# Side-chain changes in a minibinder for a bacterial DapH/DapD/GlmU-related protein

The site on this bacterial DapH/DapD/GlmU-related protein poses a problem of mixed chemistry. Nonpolar side chains lie among charged residues, amides and exposed backbone, so a binder must cover greasy patches without stranding the polar groups beside them. The starting design is a helical minibinder of 67 residues. All structures and binding changes here come from computational prediction, not from measurement.

Target sequence, possibly one domain of the protein: MWITKPQNSEQRKKLDENQHLIYQLNNGDFGPDEVRQKIAKITGRKIPESTIIRLPWYCDSGINIQIGENVLINIACIFNDLGGIRIEDNVLIGPGARLLTVNHPLDAKARRENTWNLELKPIHIKENAWIGSGATILPGVTVGKNAVVAAGAVVSKDVPDNTVVAGVPATIIKKGD

Starting binder sequence: SSDAEYLALLKRMMERFARKALKQGQTEDAIKLLLAQFANMIESNGITDPKKMVEAMAKYEEWFVPD

Predicted structure:
Amino acid sequence: MWITKPQNSEQRKKLDENQHLIYQLNNGDFGPDEVRQKIAKITGRKIPESTIIRLPWYCDSGINIQIGENVLINIACIFNDLGGIRIEDNVLIGPGARLLTVNHPLDAKARRENTWNLELKPIHIKENAWIGSGATILPGVTVGKNAVVAAGAVVSKDVPDNTVVAGVPATIIKKGD
Amino acid sequence: SSDAEYLALLKRMMERFARKALKQGQTEDAIKLLLAQFANMIESNGITDPKKMVEAMAKYEEWFVPD
């Protein structure tokens, strides 16, 4: 249901400002509290003191990101967040993980015609999930509570609670209770 | 329920969205942009029925301003 047209000029201005802030964030020398404050300015939401986001960190708009308590986001993660990203408490996200919420039309002509419509599908990472290093979470995926996404996996389908998935495309390799 | 009743409800839901988001510490600029994004989503999906707009707003609030 998340289909949208290109944002108006006011929305684009905020997104351009956020890209500037992301550049400054990743090229400065900041302590942990400063990092949280700068990310809060990008997202428009307070970042909990218990949550650690290591740099470099990248996002698309930033305003569609919600991050819970006691989360670790390791270095070089990419949050392509236009479609919405929610990360619940106690989640671990390994280095180089990519959370992607945007698709372009499969129809080659439609991708570049005068109208630019994006297909946006949210990503939800539930409590205590672990996203392995270099994993890719595709648009619309929910990763269940306590689930594990193995390093390098490409996840195209929801991951049930207490389940381990691996591979490209990711499949269940260990079921939970 | 008439279209007018659903449109009045939608207005109250958007006001509640904003108040709840402020109480949770979201910035006024981010809230304004989230509400503009909702409006863009409604238009882009061709939603003209006020009852469907209310249903969409409920899901949007649950996602972007959860309890």

Each step mutates the best binder so far, called the parent sequence, and is compared with it.

## Helix 2 and its neighbours

Step 1 combines p.Gln26Asn, p.Thr27Lys and p.Gln37Asn. In the loop before helix 2, binder Gln26 lies against target Arg45 and binder Thr27 shares a backbone hydrogen bond with target Gly44; in the helix, binder Gln37 hydrogen-bonds to target Asn64. Should the binder carry all three, its predicted affinity will fall sharply. The variant cannot be placed reliably on the target. Shorter amides may fall short of their partners, and lysine may be repelled by target Arg45, but the effects cannot be separated.

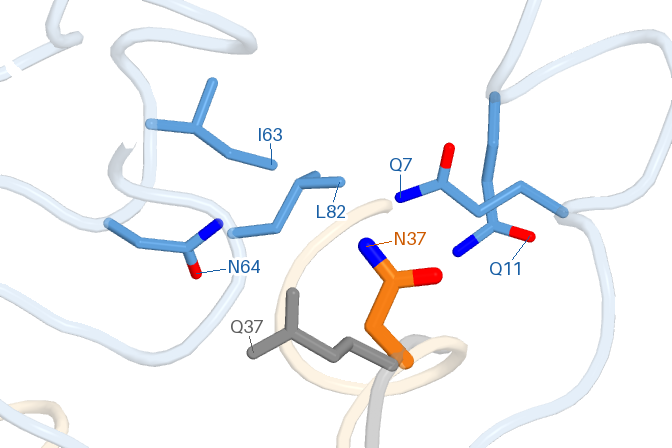
The p.Gln37Asn site, overlaid on the parent pose near target Gln11, Ile63 and Asn64, with the old side chain gray, the new one orange and target residues blue. Only one of the repeated predictions is pictured each time, with dashes for its possible hydrogen bonds; the text follows the consensus of the predictions, so the two can differ.

Step 2 is p.Ser44Ile, in helix 2, where the serine touches target Thr4 and hydrogen-bonds to the backbone of target Lys5. The variant probably binds far less strongly, according to the prediction, and its position is uncertain. A bulky, branched side chain may not fit so close to the target's main chain.

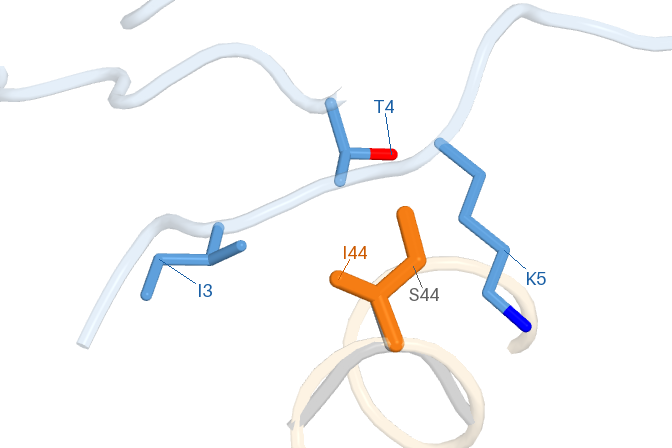
The p.Ser44Ile site, overlaid on the parent pose beside target Ile3, Thr4 and Lys5.

Step 3, p.Tyr60Ala, removes a helix 3 ring that rests on target Trp2. If it goes ahead, the parent sequence is expected to remain the better binder. No dependable arrangement emerges, and a methyl group presumably cannot cover the tryptophan as the ring does.

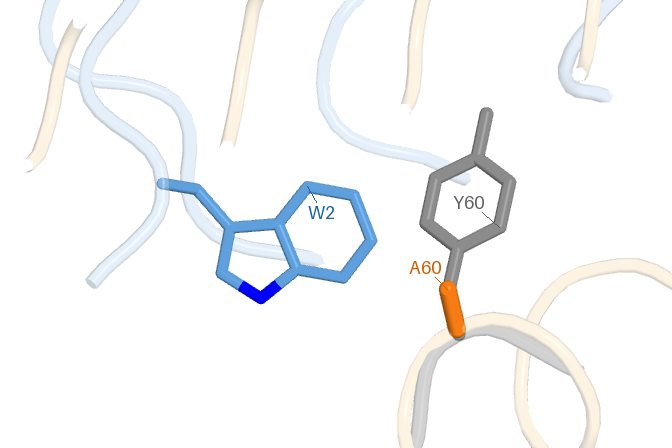
The p.Tyr60Ala site, overlaid on the parent pose with target Trp2.

Step 4, p.Asn45Val, replaces a helix 2 amide that hydrogen-bonds to the backbone of target Ile3. In predicted binding, the variant is severely impaired, and its docking is unresolved. Valine's side chain cannot make that bond, and its branching also suits a helix poorly, so either property could contribute.

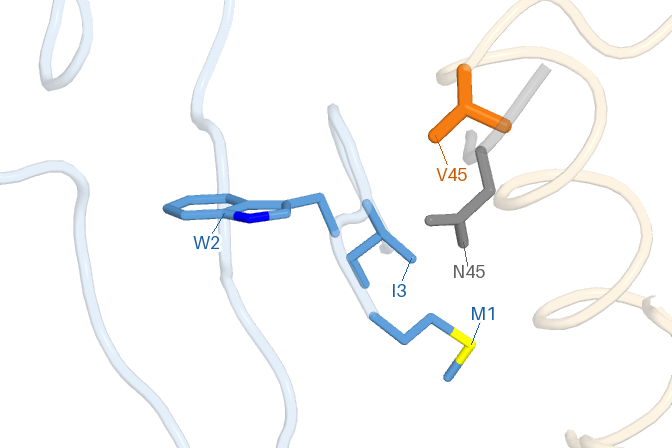
The p.Asn45Val site with target Met1, Trp2 and Ile3.

Step 5 is p.Ala56Lys, at a helix 3 alanine that only grazes target Met1. The computed annotation is strongly affinity-reducing. With no trustworthy complex to inspect, crowding by the long, charged side chain is only a possibility. The starting design remains the parent sequence.

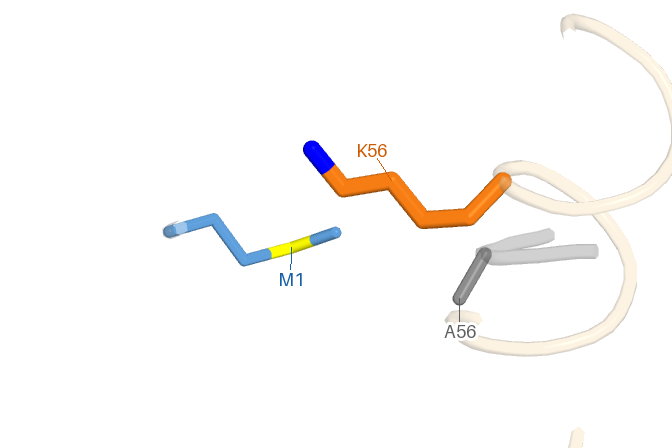
The p.Ala56Lys site, overlaid on the parent pose near target Met1.

## The end of helix 3 and the wider contact face

Step 6 is p.Phe64His. Binder Phe64, in helix 3, leans on target Asn64 and hydrogen-bonds through its backbone to target Arg45. Modeling suggests that the binder gains a great deal of affinity, and the mutation is carried forward. Histidine keeps both interactions. Elsewhere, binder Leu34 meets target Ile63, binder Asn45 and Ile47 reach target Trp2, and binder Trp63 loses touch with target Ile123. A smaller, more polar ring may suit these polar neighbours and let the binder settle differently, although its own contacts do not explain the gain.

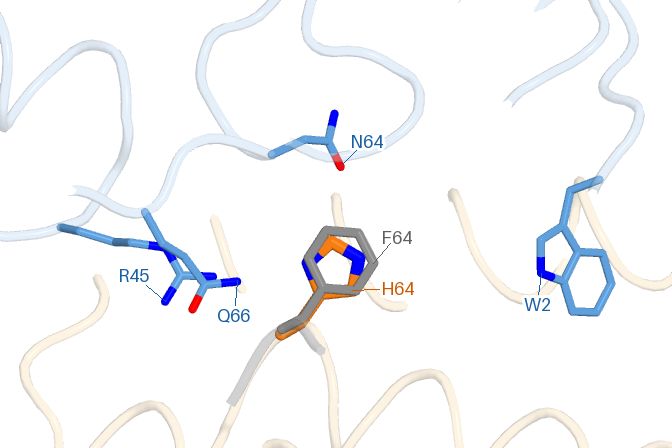
The p.Phe64His site with target Trp2, Arg45, Asn64 and Gln66.

Step 7 combines p.Leu33Val, p.Leu34Phe and p.Pro66Val. Both helix 2 leucines contact target Ile63, with binder Leu33 also touching target Lys14, while binder Pro66 in the tail brushes target Gln66 and Arg86. Should the binder carry this set, its modelled affinity will drop steeply. No clear binding mode results. Valine's branching or phenylalanine's bulk could disturb the fit of helix 2, but neither is tested alone.

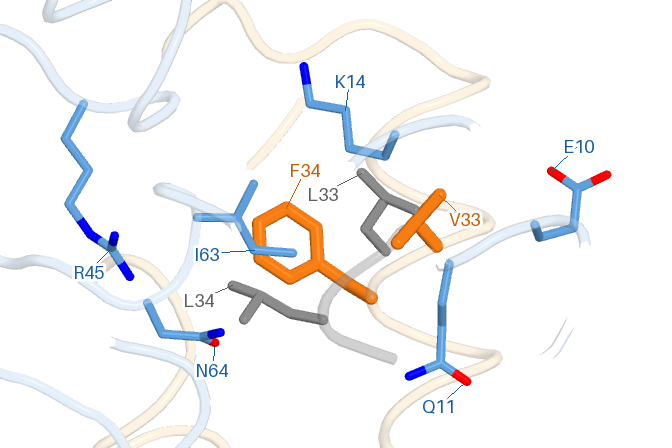
The p.Leu33Val and p.Leu34Phe sites with target Gln11, Lys14 and Ile63.

Step 8 brings together p.Ala36Val, p.Asn40Val and p.Ile47Thr. In helix 2, binder Ala36 touches target Gln11, and binder Asn40 hydrogen-bonds to target Thr4 and the Lys5 backbone; in the following loop, binder Ile47 contacts target Trp2. The variant is predicted to bind much less strongly and has no well-defined placement. Losing an amide, reducing nonpolar cover and putting two valines into a helix are all plausible costs.

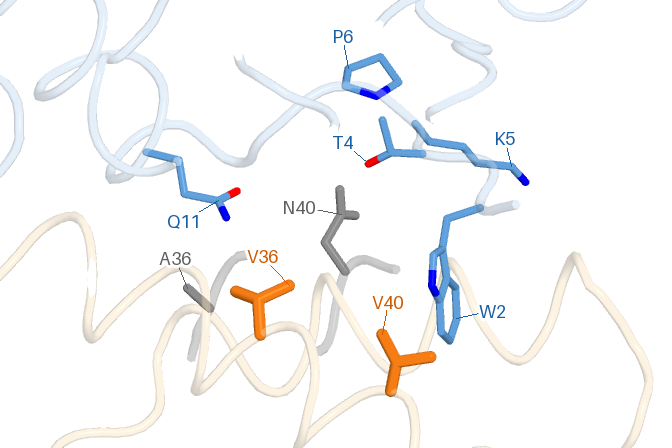
The p.Asn40Val and p.Ala36Val sites, overlaid on the parent pose near target Thr4, Lys5 and Gln11.

Step 9, p.Thr27Leu, alters the loop residue that sits against target Gly44 and bonds to it backbone to backbone. If it goes ahead, the parent sequence will be by far the better binder in the prediction. The variant's location is unclear. Leucine retains the backbone groups, so threonine's compact shape or hydroxyl may be what positions the loop.

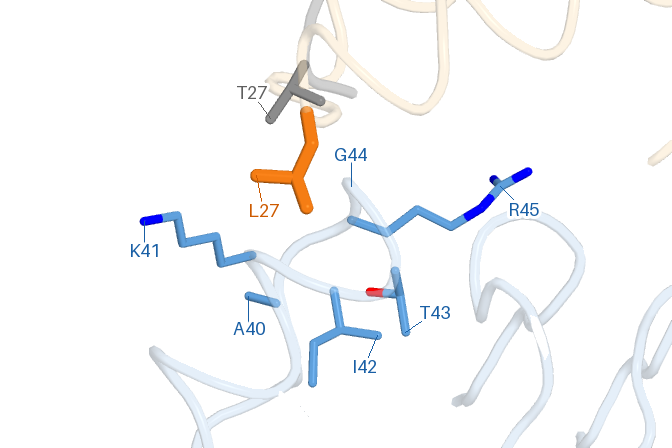
The p.Thr27Leu site, overlaid on the parent pose near target Thr43, Gly44 and Arg45.

Step 10 is p.Trp63Gly. This helix 3 tryptophan lies across target Gly84, Ile85, Arg86 and Pro122, while its backbone hydrogen-bonds to target Gln66 and Arg86. Computed binding is greatly impaired, with no convincing complex. Glycine removes the broad ring and probably loosens the helix that presents those backbone groups.

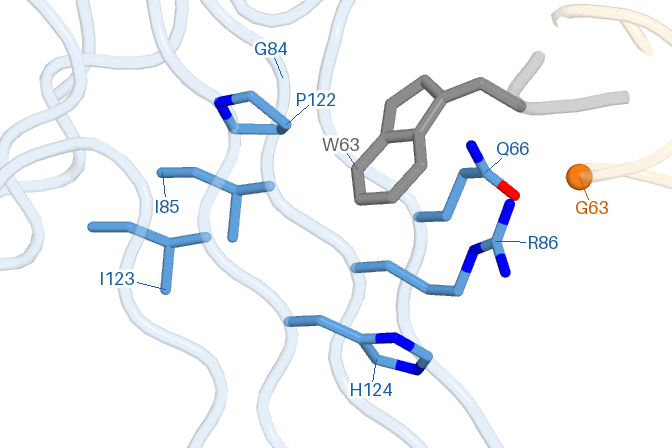
The p.Trp63Gly site, overlaid on the parent pose with target Gln66, Gly84, Ile85, Arg86 and Pro122.

## The surroundings of binder position 44

Step 11 is p.Ser44Ala. In the current parent sequence, the serine touches target Lys5 and hydrogen-bonds to its backbone. The computed annotation is roughly affinity-neutral, and the serine is kept. Alanine nestles against target Ile3, Thr4 and Lys5, and binder Asn40 gains a hydrogen bond to target Gln11. The hydroxyl therefore appears dispensable when the replacement is small.

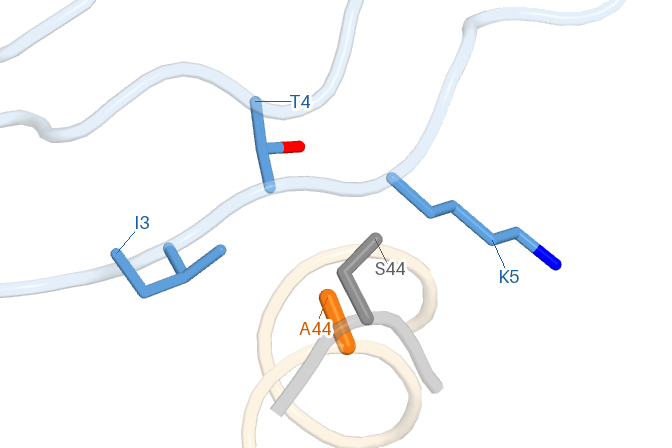
The p.Ser44Ala site with target Ile3, Thr4 and Lys5.

Step 12 combines p.Ala30Thr, p.Ser44Asn and p.Ala56Ile. Binder Ala30 touches target Gly44, binder Ser44 bonds to the target Lys5 backbone, and binder Ala56 now contacts target Trp2. Modeling suggests that the binder loses affinity. Binder Thr30 adds contact with target Ile63, binder Asn44 bonds to target Thr4 instead, and binder His64 gains a hydrogen bond to target Arg45, but binder Ile56 has no lasting partner. Enlarging these small residues may shift the fit, though no single mutation can be blamed.

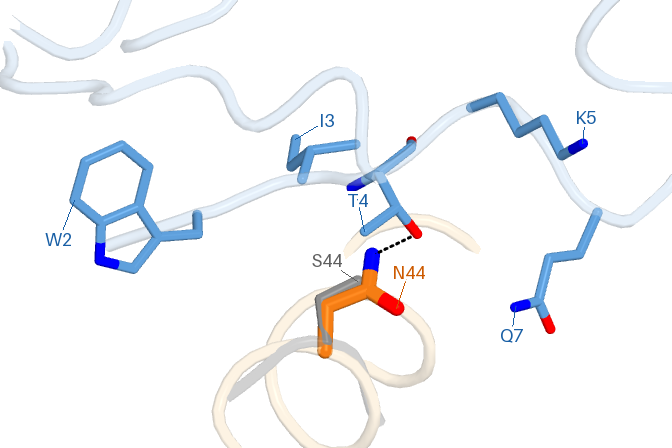
The p.Ser44Asn site with target Ile3, Thr4, Lys5 and Gln7.

Step 13, p.Ser44His, replaces the same serine beside target Lys5. Should the binder carry it, its affinity is expected to fall. Histidine touches target Thr4 but loses the backbone bond. Because alanine also lacks that bond and is tolerated, size is the likelier cause, consistent with the isoleucine and asparagine variants.

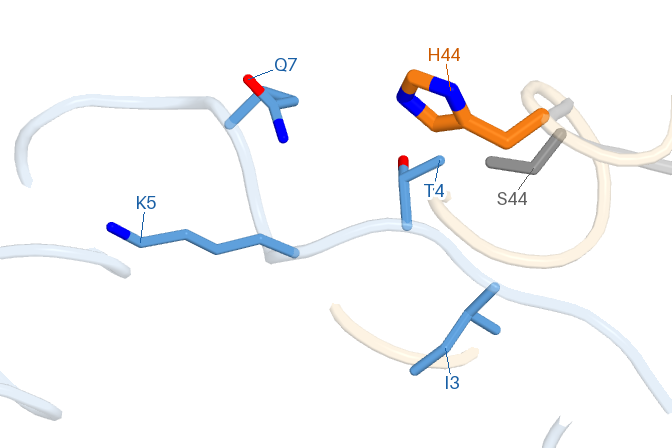
The p.Ser44His site with target Ile3, Thr4, Lys5 and Gln7.

## Helix 2 and the preceding loop

Step 14, p.Leu33Ala, shortens the helix 2 side chain that contacts target Lys14 and Ile63. The variant is predicted to bind more strongly and becomes the parent sequence. Alanine keeps only the lysine contact. Binder Asp29 now reaches target Lys14, though it also approaches the like-charged target Glu17; the binder Ala36 backbone bonds to target Asn8, and binder Ala30 leaves target Gly44. A small, helix-favoring residue may let helix 2 settle against the target's helix, an advantage the branched valine of step 7 need not share.

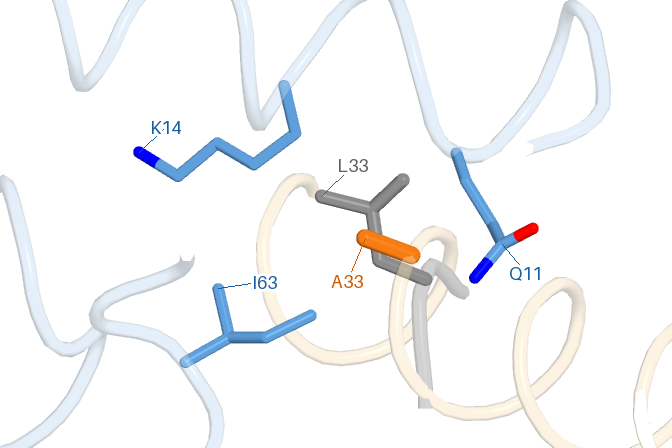
The p.Leu33Ala site with target Gln11, Lys14 and Ile63.

Step 15 applies p.Thr27Leu to this new background, where the threonine still touches and backbone-bonds to target Gly44. If it goes ahead, the parent sequence is expected to outperform the variant by a wide margin. Placement is again unreliable, which strengthens the inference that this loop depends on threonine's shape or polarity.

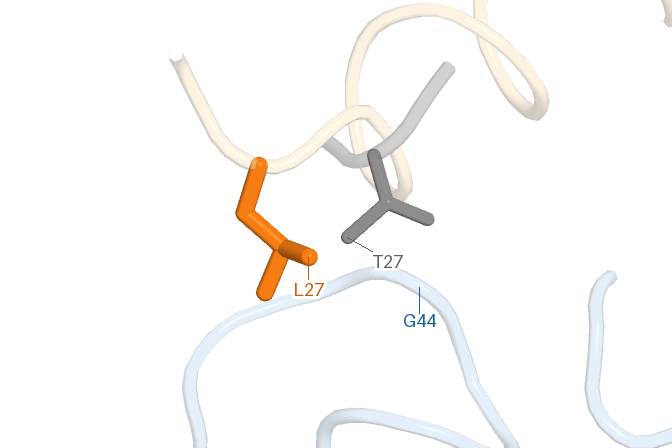
The p.Thr27Leu site, overlaid on the parent pose beside target Gly44.

Step 16 combines p.Gln26Met, p.Ala36Asp and p.Lys59Glu. Binder Gln26 rests on target Arg45, binder Ala36 touches target Glu10 and Gln11 and backbone-bonds to target Asn8, and binder Lys59 in helix 3 has no persistent target partner. Predicted binding is improved, and all three are carried forward. Methionine keeps the arginine contact, aspartate hydrogen-bonds to the target Glu10 backbone, and glutamate remains unpaired. Binder Lys32 reaches target Glu10, and binder Gln37 bonds to target Gln11. Binder Asn40 gains contact with target Ile3 but loses its earlier bonds to target Thr4 and Lys5, while binder Met41 leaves target Trp2. The aspartate may satisfy an exposed backbone NH near the start of the target's helix, but the credit belongs to the set.

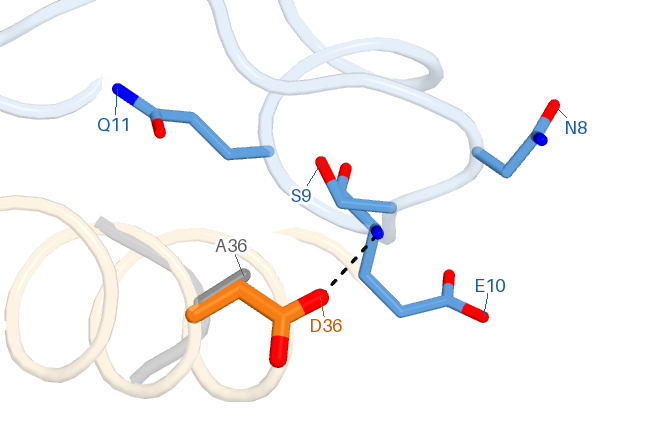
The p.Ala36Asp site with target Asn8, Ser9, Glu10 and Gln11.

Step 17, p.Met26Glu, changes the loop residue lying along target Arg45. The computed annotation is affinity-reducing, so the methionine stays. Glutamate forms a salt bridge with the arginine, and binder Asn40 recovers its bonds to target Thr4 and Lys5, but binder Lys32 and Asp36 both lose target Glu10. An exposed ion pair competes with water and may not repay that shift.

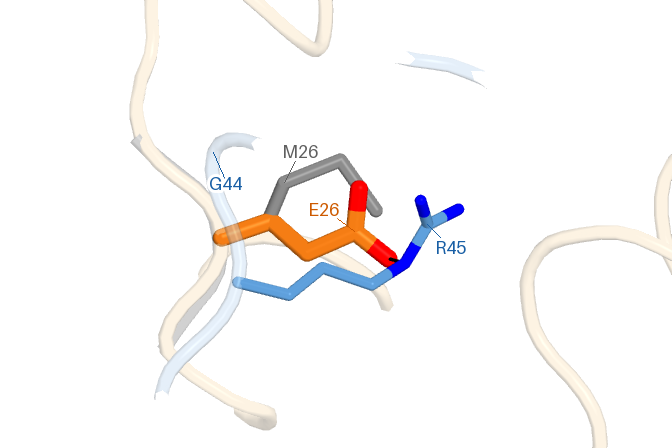
The p.Met26Glu site with target Gly44 and Arg45.

Step 18 combines p.Leu34Met, p.Gln37Asn and p.Ile42Val, all in helix 2. Binder Leu34 contacts target Ile63, binder Gln37 hydrogen-bonds to target Gln11 and Asn64, and binder Ile42 skims target Met1. Modeling suggests that the binder loses much of its affinity. Methionine retains its contact, but asparagine bonds only to target Gln11, and valine has no stable partner. Binder Met41 loses target Ile3, while binder Asp36 gains a bond to the target Gln11 backbone and binder Trp63 reaches target His124. The shorter amide may be unable to span both partners, although here, as in step 1, it is not isolated.

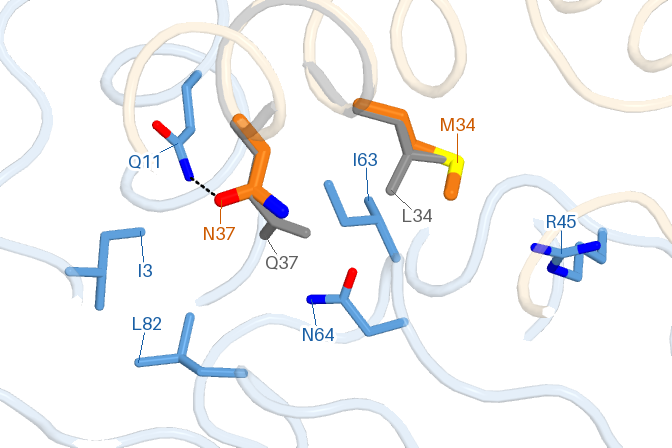
The p.Gln37Asn and p.Leu34Met sites with target Gln11, Ile63 and Asn64.

## The whole interface

The best design overall comes from step 16 and carries p.Gln26Met, p.Leu33Ala, p.Ala36Asp, p.Lys59Glu and p.Phe64His. Its interface is modelled with confidence, and its predicted binding is far stronger than that of the starting design.

Final binder sequence: SSDAEYLALLKRMMERFARKALKQGMTEDAIKALLDQFANMIESNGITDPKKMVEAMAEYEEWHVPD

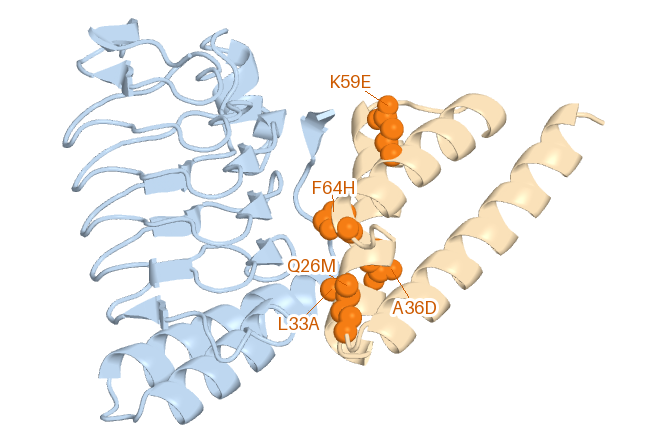
The final complex, with the target pale blue, the binder pale orange and side chains that differ from the start shown as orange spheres.

The predictions favor a binder with tryptophan at position 63, across the target's Gly84 to Arg86 stretch and Pro122, and histidine rather than phenylalanine at 64, beside target Arg45 and Asn64. They favor threonine at 27 against target Gly44, asparagine at 45 to bond with the target's N-terminal backbone, and tyrosine over alanine at 60. Binder positions 33, 44 and 56 appear to need small side chains: alanine, serine or alanine, and alanine, respectively. Support for Met26, Leu34, Asp36, Gln37 and Asn40 in the binder is less direct, resting largely on combined mutations.

The predictions disfavor added bulk near the target's N-terminal strand, nonpolar replacements for the binder's hydrogen-bonding amides, and leucine at binder position 27. They also disfavor glutamate at binder position 26, despite its salt bridge with target Arg45.